The target is the ribonuclease P protein component from Actinomycetes.

Target sequence: MLPKQHKFTSPTDFSRTIKRGRRAGSRTVVVHLNEPDAGATPAHQGGPRVGLIVSKAVGNAVLRHRTSRRLRHVLASLFDALPPTVDIVVRALPASGGASSADLERDLRKALRRLGALHE

Starting antibody Fv, with VH and VL each numbered sequentially: VH: EVQLVQSGAEVKKPGASVKVSCKASGYNILGYGIHWVRQAPGQGLEWIGGIYAMFDVPIYRRKFQGRVTMTADTSTSTVYMELSSLRSEDTAVYYCARSTRIGLDYWGQGTLVTVSS VL: DVQVTQSPSSLSASVGDRVTITCRSSQSVSYSSLNFGISWYLHKPGKAPQLLIYETSKRASGVPDRFSGSGSGTDFTLTISSLQPEDFATYYCMQRLKAPLTFGQGTKVEIK

Computed backbone of the complex, before any changes:
């Protein structure tokens, strides 16, 4: 289970991002990105809002905690490079449970570049 | 009004540790990174690392890995940097700064750490 | 790691002078339509550093328009069009595209 400080504040944030956003997939993650109206989001106060989904499809509790920790480190390294106006949902796919931190970083950066949220 | 207020100056012996606090007010620290930057006498600015409370993880410059620990206490809106195994070359003014996409936009007042025999 | 190198290390100037400081990165920090990698800071003894320019050319809130930034790729400049008494300080460029964040060595602007 992810700590509250590392995900959206409500189920509505997840649903809005997934349903109204664009998405890009990879072997280990799917990324959804939405740019809500500027006045409707706290993103303009501190930066992008990020939600992380690591379900039982990834593996047992040990694998889920490890995958979540690795993804949180990658996201922290990228946070300042992301547009402050976006809401992002990162969904860990089953292959992520066996993936290295380097694999997760590569896939996450690739998905974010395809969505126009990250530049090299 | 955004403010970052740091703990006071410290004098330490070689081999000791120091823990500097940075209390944030005027905003929600969950939406921002807090980075630590130091300046030794006669030297430029050097980035040490940063912590993102939203992710509860720090990122450290490689040369400090193993000697530095950064933590965040969201209940008190305070970030801490602890530097261990102090050496004389760690004598510096240590700054915390808020990080956003536009850069390090608000800085603490600085904390002088002096390491001497 | 991306290194950034400033030139000159110091300069002497008078009030009213035009001052130019350069910053060169070891890798490109400009991509397509976005220049996330270079920002400029002003630092006076006894005070905290102050953000002047972000995204290569955008002025931070409250920064006078005599400060301007330009550049792309690996080569960047900070220009002060008419130096004022409060502008005597040390200036730093910083890249933030890739961790570790790295500062230039600084350029001290002194009164002549």
């Amino acid at each position: 289970m992810l700590p509250k400080q590392h995900k959206f504040t409500s189920p509505t944030d997840f649903s809005r991002t997934i349903k109204r956003g664009r998405r890009a997939g990879s072997r280990t993650v799917v990324v959804h990105l939405n740019e809500p109206d500027a006045g409707a989001t706290p993103a303009h106060q501190g930066g992008p809002r990020v939600g992380l989904i690591v379900s039982k499809a990834v593996g047992n509790a040990v694998l889920r905690h490890r995958t979540s920790r690795r993804l949180r480190h990658v996201l922290a390294s990228l946070f300042d490079a992301l547009p402050p106006t976006v809401d992002i949902v990162v969904r860990a796919l089953p292959a992520s449970g066996g993936a290295s931190s380097a694999d997760l970083e590569r896939d996450l950066r690739k998905a974010l570049r395809r969505l126009g949220a990250l530049h090299e | 009004e955004v403010q970052l207020v740091q703990s006071g100056a410290e004098v330490k012996k070689p081999g000791a540790s120091v823990k500097v606090s940075c209390k944030a007010s005027g905003y929600n620290i969950l939406g921002y990174g807090i980075h630590w930057v130091r300046q030794a006498p006669g030297q430029g600015l050097e980035w040490i690392g940063g912590i993102y409370a939203m992710f509860d993880v720090p990122i450290y410059r490689r040369k400090f890995q193993g000697r530095v620990t950064m933590t965040a206490d969201t209940s008190t809106s305070t970030v801490y940097m602890e530097l261990s195994s102090l050496r004389s070359e760690d004598t510096a003014v240590y700054y915390c700064a808020r990080s956003t996409r536009i850069g390090l936009d608000y800085w603490g007042q600085g904390t002088l750490v002096t390491v001497s025999s | 790691d991306v290194q950034v190198t400033q030139s000159p290390s110091s300069l002497s100037a008078s009030v009213g002078d035009r001052v130019t400081i350069t910053c060169r990165s070891s890798q490109s920090v400009s991509y397509s339509s976005l220049n996330f990698g270079i920002s400029w800071y002003l630092h006076k003894p006894g005070k905290a550093p102050q953000l002047l320019i972000y995204e290569t050319s955008k002025r931070a809130s409250g920064v006078p328009d005599r400060f301007s930034g330009s550049g792309s790729g690996t080569d960047f400049t900070l220009t002060i069009s008419s130096l004022q008494p409060e502008d005597f300080a040390t200036y730093y460029c910083m890249q933030r595209l890739k961790a570790p964040l790295t500062f230039g060595q600084g350029t001290k602007v002194e009164i002549k």

All structures and binding changes described here come from computational prediction, and none has been measured.

Step 1. What does VL Ala99Leu, in CDR-L3, do to binding?

Result: It is predicted to diminish binding. The alanine makes no lasting contact with the target, and with leucine the antibody can no longer be placed reliably. The extra bulk may be hard to accommodate in this version of the binder, but the contacts give no explanation. The starting design remains the parent.

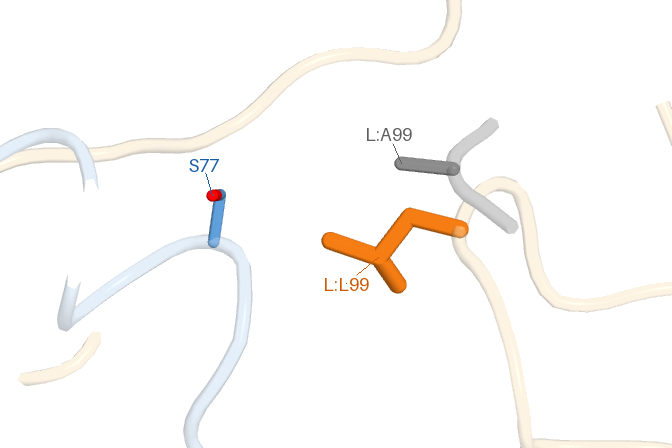
VL Ala99Leu near target Ser77, with the old side chain in gray, the new one in orange and the target in blue. Each close-up shows one of several predicted models, with close polar atoms joined by dashes; the description keeps to bonds found in a majority of the models.

Step 2. What happens when VH Tyr32Arg in CDR-H1 is combined with VL Ser33Gly and VL Phe36Tyr in CDR-L1, and VL Ala99Leu in CDR-L3?

Result: Together they are predicted to boost binding greatly, and all four carry forward in a new parent. VH Tyr32 hydrogen-bonds to the backbone of target Gln45 and rests against Gly46, whereas arginine only skims that loop, Phe79 and Pro84. VL Ser33 has no stable partner, but glycine forms main-chain hydrogen bonds with target His119 and Glu120, perhaps because it lets the loop bend more freely. VL Phe36 grazes target Ala81, while tyrosine, with its added hydroxyl, sits against that residue and hydrogen-bonds to its backbone.

VL Leu99, like the alanine, makes no lasting contact. Elsewhere, VH Val57 gains target Ala76, while VH Met54 loses target His6 and VH Ile59 loses target Ser77. No single substitution can take the credit, but one that is unfavorable alone can evidently be part of a favorable set.

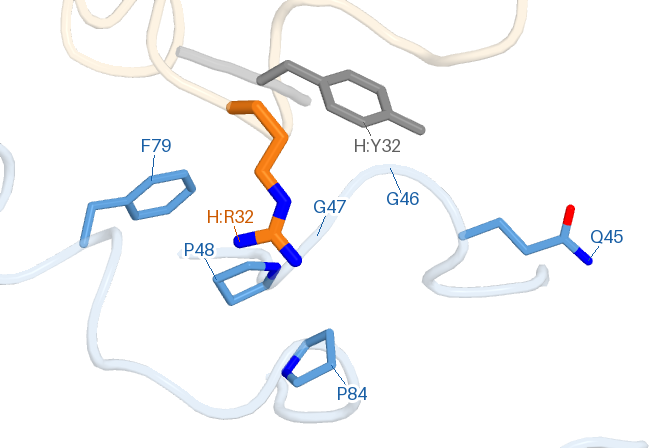
VH Tyr32Arg with target Gln45, Gly46, Gly47, Pro48, Phe79 and Pro84.

Step 3. How does VH Arg32Phe, which returns an aromatic ring to this CDR-H1 position, fare?

Result: Predicted binding is essentially unchanged. The ring lies against target Gly46 and Gly47, which arginine only brushes. Meanwhile, VL Gly33 loses its bond to target His119, and VL Tyr36 its packing against target Ala81, so gains and losses may cancel. The parent keeps arginine.

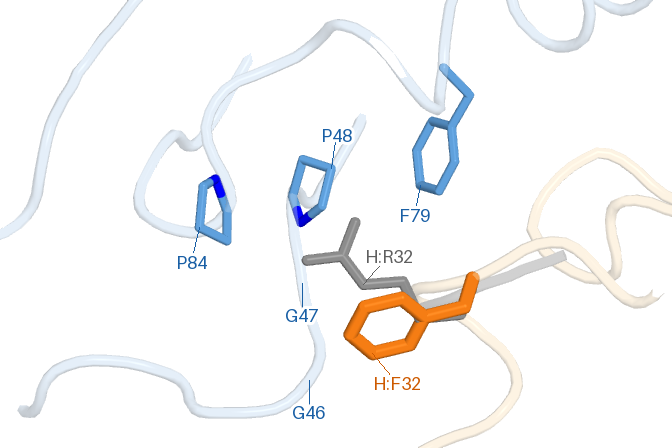
VH Arg32Phe with target Gly46, Gly47, Pro48, Phe79 and Pro84.

Step 4. What follows from VH Tyr52Asn and VH Met54Phe in CDR-H2, together with VH Ser99Tyr in CDR-H3 and VL Tyr36Glu in CDR-L1?

Result: The set is predicted to diminish binding sharply and is dropped. In the parent, VH Tyr52 covers target Ala76, Phe79 and Asp80, and both it and VH Ser99 hydrogen-bond to that aspartate. VH Met54 lies against target Lys7, Arg49 and Phe79, and VL Tyr36 holds target Ala81.

The variant yields no dependable model of the complex. Replacing two partners of target Asp80 while adding a negative charge nearby is a plausible cause, though the four effects cannot be separated.

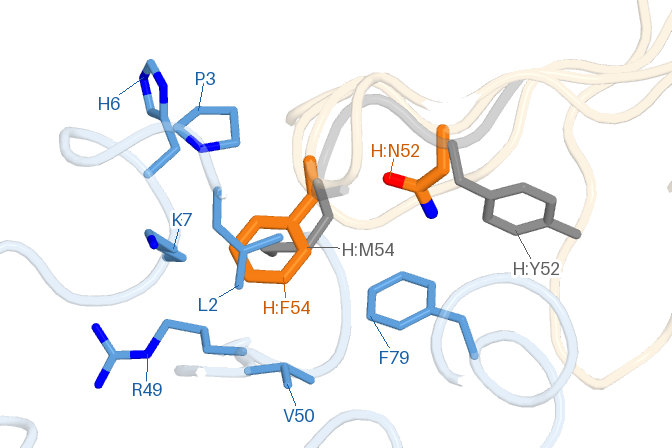
VH Met54Phe and VH Tyr52Asn overlaid on the parent's pose, with target residues including His6, Lys7, Arg49, Val50 and Phe79.

Step 5. What is the effect of combining VH Gly31Leu, VH Phe55Val and VH Thr100Ala, one in each VH CDR, with VL Gly33Leu?

Result: A large loss of binding is predicted, with no clear docking position, so the parent stays. VH Phe55 nestles among target Val50, Arg72, Leu75, Ala76 and Phe79, a largely hydrophobic patch that valine is probably too short to fill. Leucine in place of VL Gly33 may also disturb the main-chain bonds to the target's C-terminal end. VH Gly31 and VH Thr100 make only glancing contacts, but any of the four substitutions could contribute.

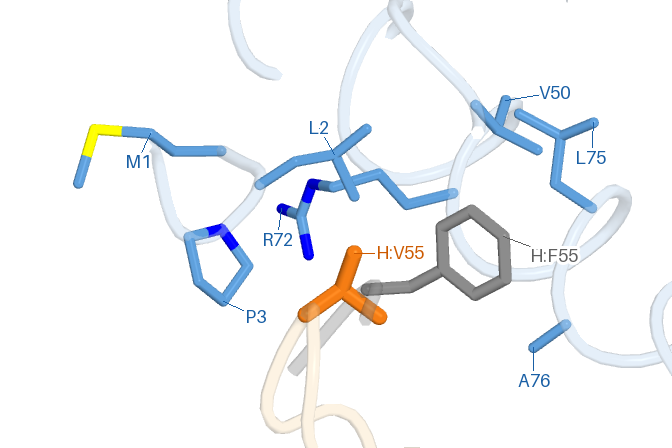
VH Phe55Val overlaid on the parent's pose, with target residues including Val50, Arg72, Leu75 and Ala76.

Step 6. How does binding respond to VH Arg101His in CDR-H3?

Result: This one substitution is predicted to diminish binding severely and is not kept. The arginine forms a backbone-to-backbone hydrogen bond with target Asp80 and another hydrogen bond with target His119. With histidine, the arrangement of the complex becomes uncertain. One possibility is that a rigid ring close to the main chain fits poorly where a flexible side chain can bend away.

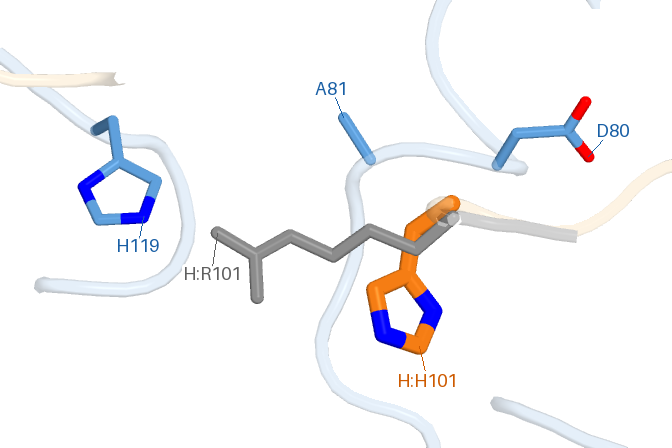
VH Arg101His overlaid on the parent's pose, with target Asp80, Ala81 and His119.

Step 7. What does VH Phe55Ser, in CDR-H2, do?

Result: Serine is predicted to diminish binding greatly, and the parent keeps phenylalanine. The ring spans target Val50 and the helix face from Arg72 to Phe79, and without it the antibody finds no convincing placement. Serine could in principle retain the main-chain hydrogen bond to target Arg72, so the likelier loss is the burial of a large nonpolar surface.

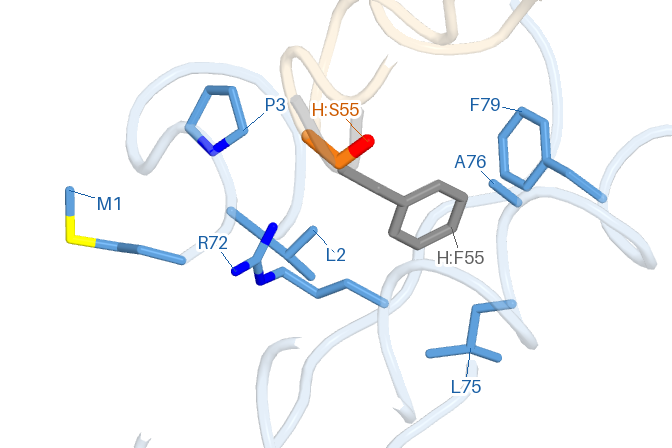
VH Phe55Ser overlaid on the parent's pose, with target residues including Arg72, Leu75, Ala76 and Phe79.

Step 8. What about VH Pro58Thr, further along CDR-H2?

Result: Threonine is predicted to boost binding, and this variant becomes the parent. Both residues merely graze target His73, and the only other change is that VL Tyr36 loses its packing against target Ala81. The contacts therefore do not explain the gain. Removing proline's backbone constraint may help the neighboring loop residues settle.

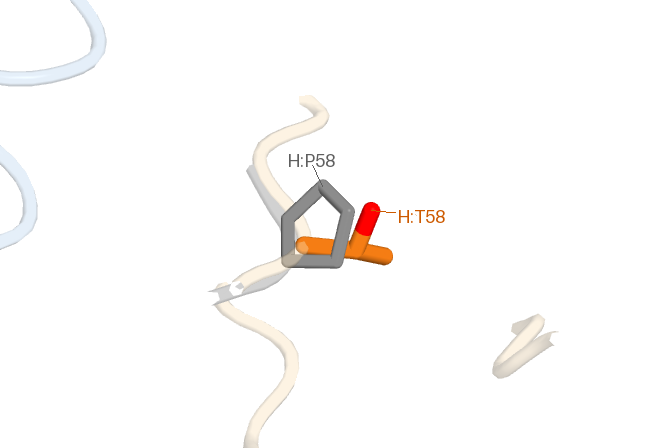
VH Pro58Thr, with no target residue close enough to be drawn.

Step 9. What happens when VH Gly31Asp puts an acidic side chain into CDR-H1?

Result: The substitution is predicted to diminish binding, so glycine stays. Glycine lightly touches target Gly46, Gly47, Pro48 and Phe79. Aspartate presses against target His6 and Gly46 and hydrogen-bonds to the histidine, but VH Arg101 loses its main-chain bond to target Asp80. Making room for a side chain here may shift the binder, trading a central interaction for peripheral ones.

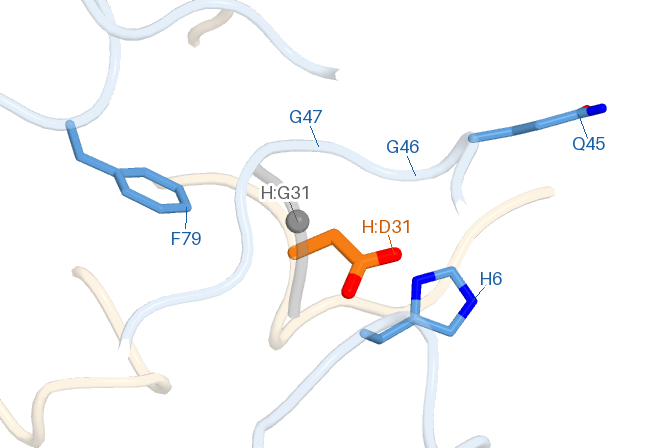
VH Gly31Asp with target His6, Gln45, Gly46, Gly47 and Phe79.

Step 10. How does VH Ser99His, in CDR-H3, compare with the parent?

Result: Predicted binding falls steeply, and the substitution is discarded. Serine's small hydroxyl group hydrogen-bonds to target Asp80, while the histidine variant cannot be docked with any certainty. Histidine can also donate a hydrogen bond, so size is the likelier problem. That reading also fits the tyrosine in step 4, although it came with other substitutions.

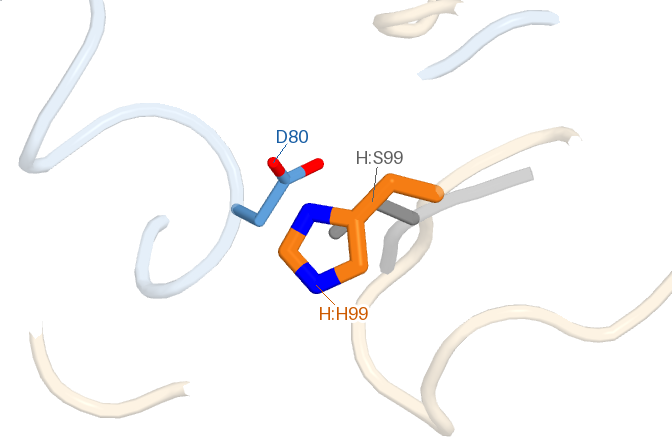
VH Ser99His overlaid on the parent's pose, with target Asp80.

Step 11. What comes of VH Leu30His in CDR-H1?

Result: Binding is predicted to hold about level. Leucine only brushes target Phe79, whereas histidine leans on target Lys7, and VL Tyr36 regains its packing against target Ala81. These contacts bring no clear benefit, which suggests a fairly tolerant position. The parent retains leucine.

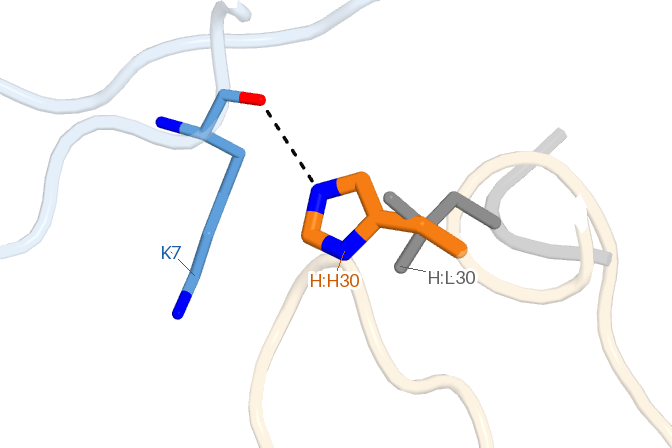
VH Leu30His with target Lys7.

Step 12. What does VH Gly31Trp, with its large aromatic side chain, do in CDR-H1?

Result: Tryptophan is predicted to diminish binding and is not carried forward. It lies along target Ala43, Gln45, Gly46 and Gly47, a loop that glycine scarcely reaches. An acidic and an aromatic replacement both add contacts and both do worse, so glycine's small size or backbone freedom may matter more than extra contact here.

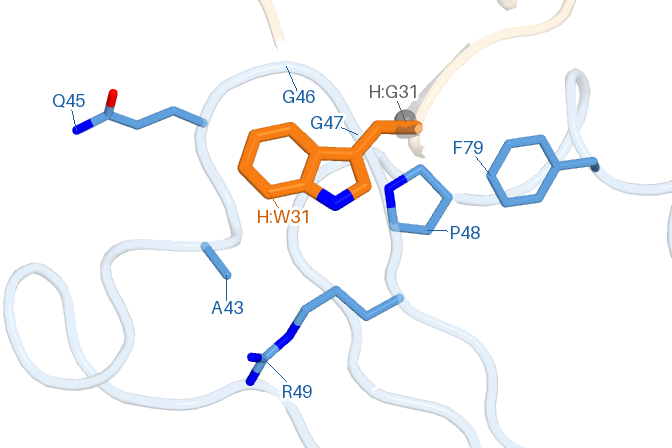
VH Gly31Trp with target residues including Ala43, Gln45, Gly46 and Gly47.

Step 13. How does VL Pro100Thr, in CDR-L3, affect binding?

Result: A boost in binding is predicted, making this the new parent. Neither residue has a lasting contact with the target, but the neighbors gain some. VL Lys98 forms a salt bridge with target Glu105, and VL Leu99 settles against target Ala76. Further away, VH Tyr27 meets target Gly46, while VL Tyr31 loses target Arg109. The benefit seems indirect, perhaps because CDR-L3 can present its side chains differently without the proline.

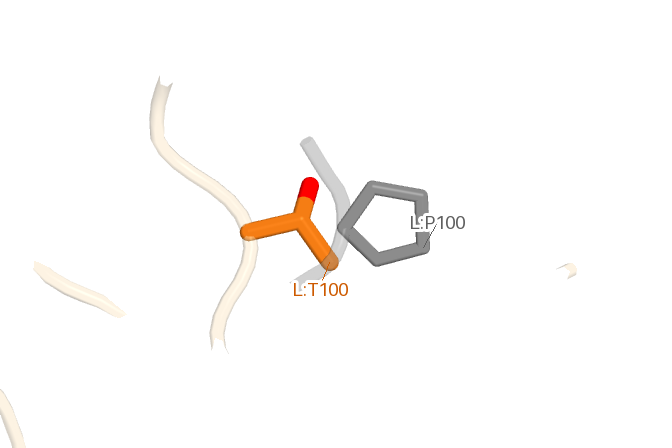
VL Pro100Thr, with no target residue near enough to be shown.

Step 14. What happens when VH Arg101Ser places a small polar residue in CDR-H3?

Result: The prediction shows no appreciable change in binding, and arginine stays. Serine makes the same backbone-to-backbone hydrogen bond with target Asp80, by now the arginine's only steady contact. A long, positive side chain thus appears dispensable, and histidine's effect in step 6 more likely reflects its shape than the loss of charge.

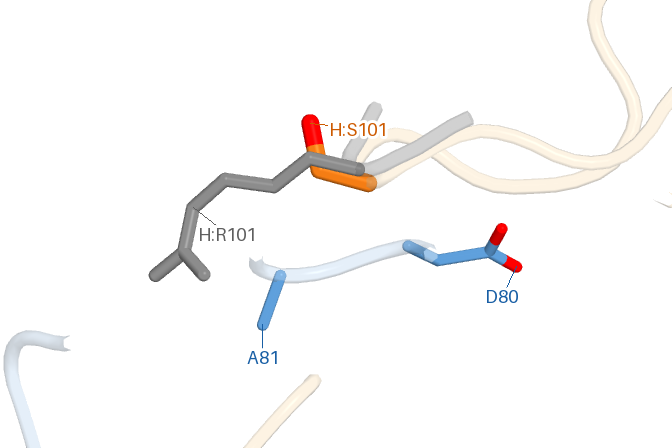
VH Arg101Ser with target Asp80 and Ala81.

Step 15. What is the combined effect of VH Met54Gly and VH Phe55His in CDR-H2, VH Arg101Gly in CDR-H3 and VL Tyr36Leu in CDR-L1?

Result: These substitutions are predicted to diminish binding drastically, leaving no trustworthy complex, and the parent stands. Glycine removes the VH Met54 side chain that lies against target Lys7, Arg49, Val50 and Phe79. Histidine puts a smaller, more polar ring where VH Phe55 meets the hydrophobic patch. Leucine lacks the flat ring that VL Tyr36 offers target Asp80 and Ala81, and VH Gly101 may loosen the backbone that bonds to that aspartate. Lost CDR-H2 packing is a reasonable suspect, but this step does not isolate it.

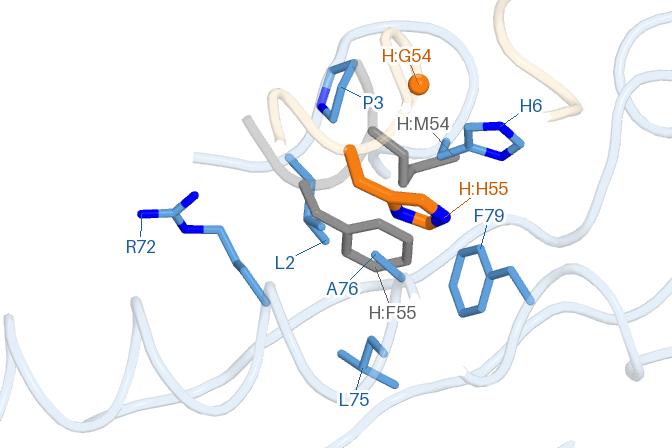
VH Phe55His and VH Met54Gly overlaid on the parent's pose, with target residues including His6, Arg72, Leu75, Ala76 and Phe79.

The best design overall comes from step 13. It carries VH Tyr32Arg and Pro58Thr, plus VL Ser33Gly, Phe36Tyr, Ala99Leu and Pro100Thr. Its interface is modelled with confidence, and it is predicted to bind far better than the starting design.

Final sequence: VH: EVQLVQSGAEVKKPGASVKVSCKASGYNILGRGIHWVRQAPGQGLEWIGGIYAMFDVTIYRRKFQGRVTMTADTSTSTVYMELSSLRSEDTAVYYCARSTRIGLDYWGQGTLVTVSS VL: DVQVTQSPSSLSASVGDRVTITCRSSQSVSYSGLNYGISWYLHKPGKAPQLLIYETSKRASGVPDRFSGSGSGTDFTLTISSLQPEDFATYYCMQRLKLTLTFGQGTKVEIK

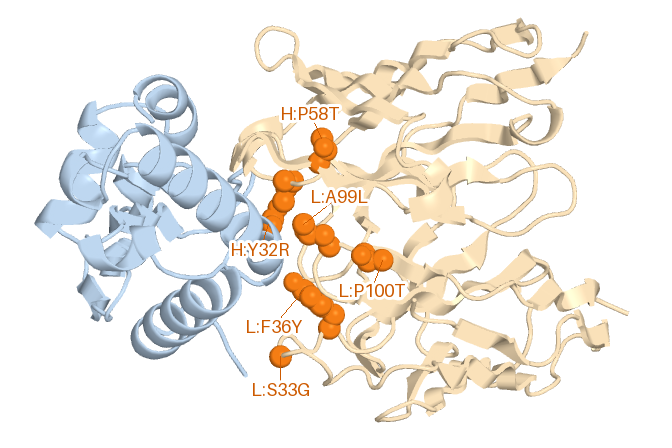
The whole final complex, with the target in pale blue, the binder in pale orange and the side chains that differ from the start as orange spheres.

Against this target, the predictions favor a binder that covers the hydrophobic patch around target Val50, Leu75, Ala76 and Phe79. CDR-H2 does this with a large nonpolar ring at VH Phe55, supported by VH Met54, Tyr52 and Val57. They also favor surrounding target Asp80 with polar partners: an aromatic hydroxyl at VH Tyr52, a small hydroxyl at VH Ser99, a positive charge at VL Arg96, and the backbone of VH position 101, where arginine or serine serves.

Around this core, the favored design sets VL Leu34 and Tyr36 against target Ala81, and pairs VH Asp56 with target Lys7 and VL Lys98 with target Glu105. Threonine is preferred to proline at VH position 58 and VL position 100, while VH positions 30 and 32 allow some variation. The predictions argue against a small polar residue in place of VH Phe55, histidine at VH position 99 or 101, and replacing VH Gly31 with an acidic or bulky residue, even one that adds contacts.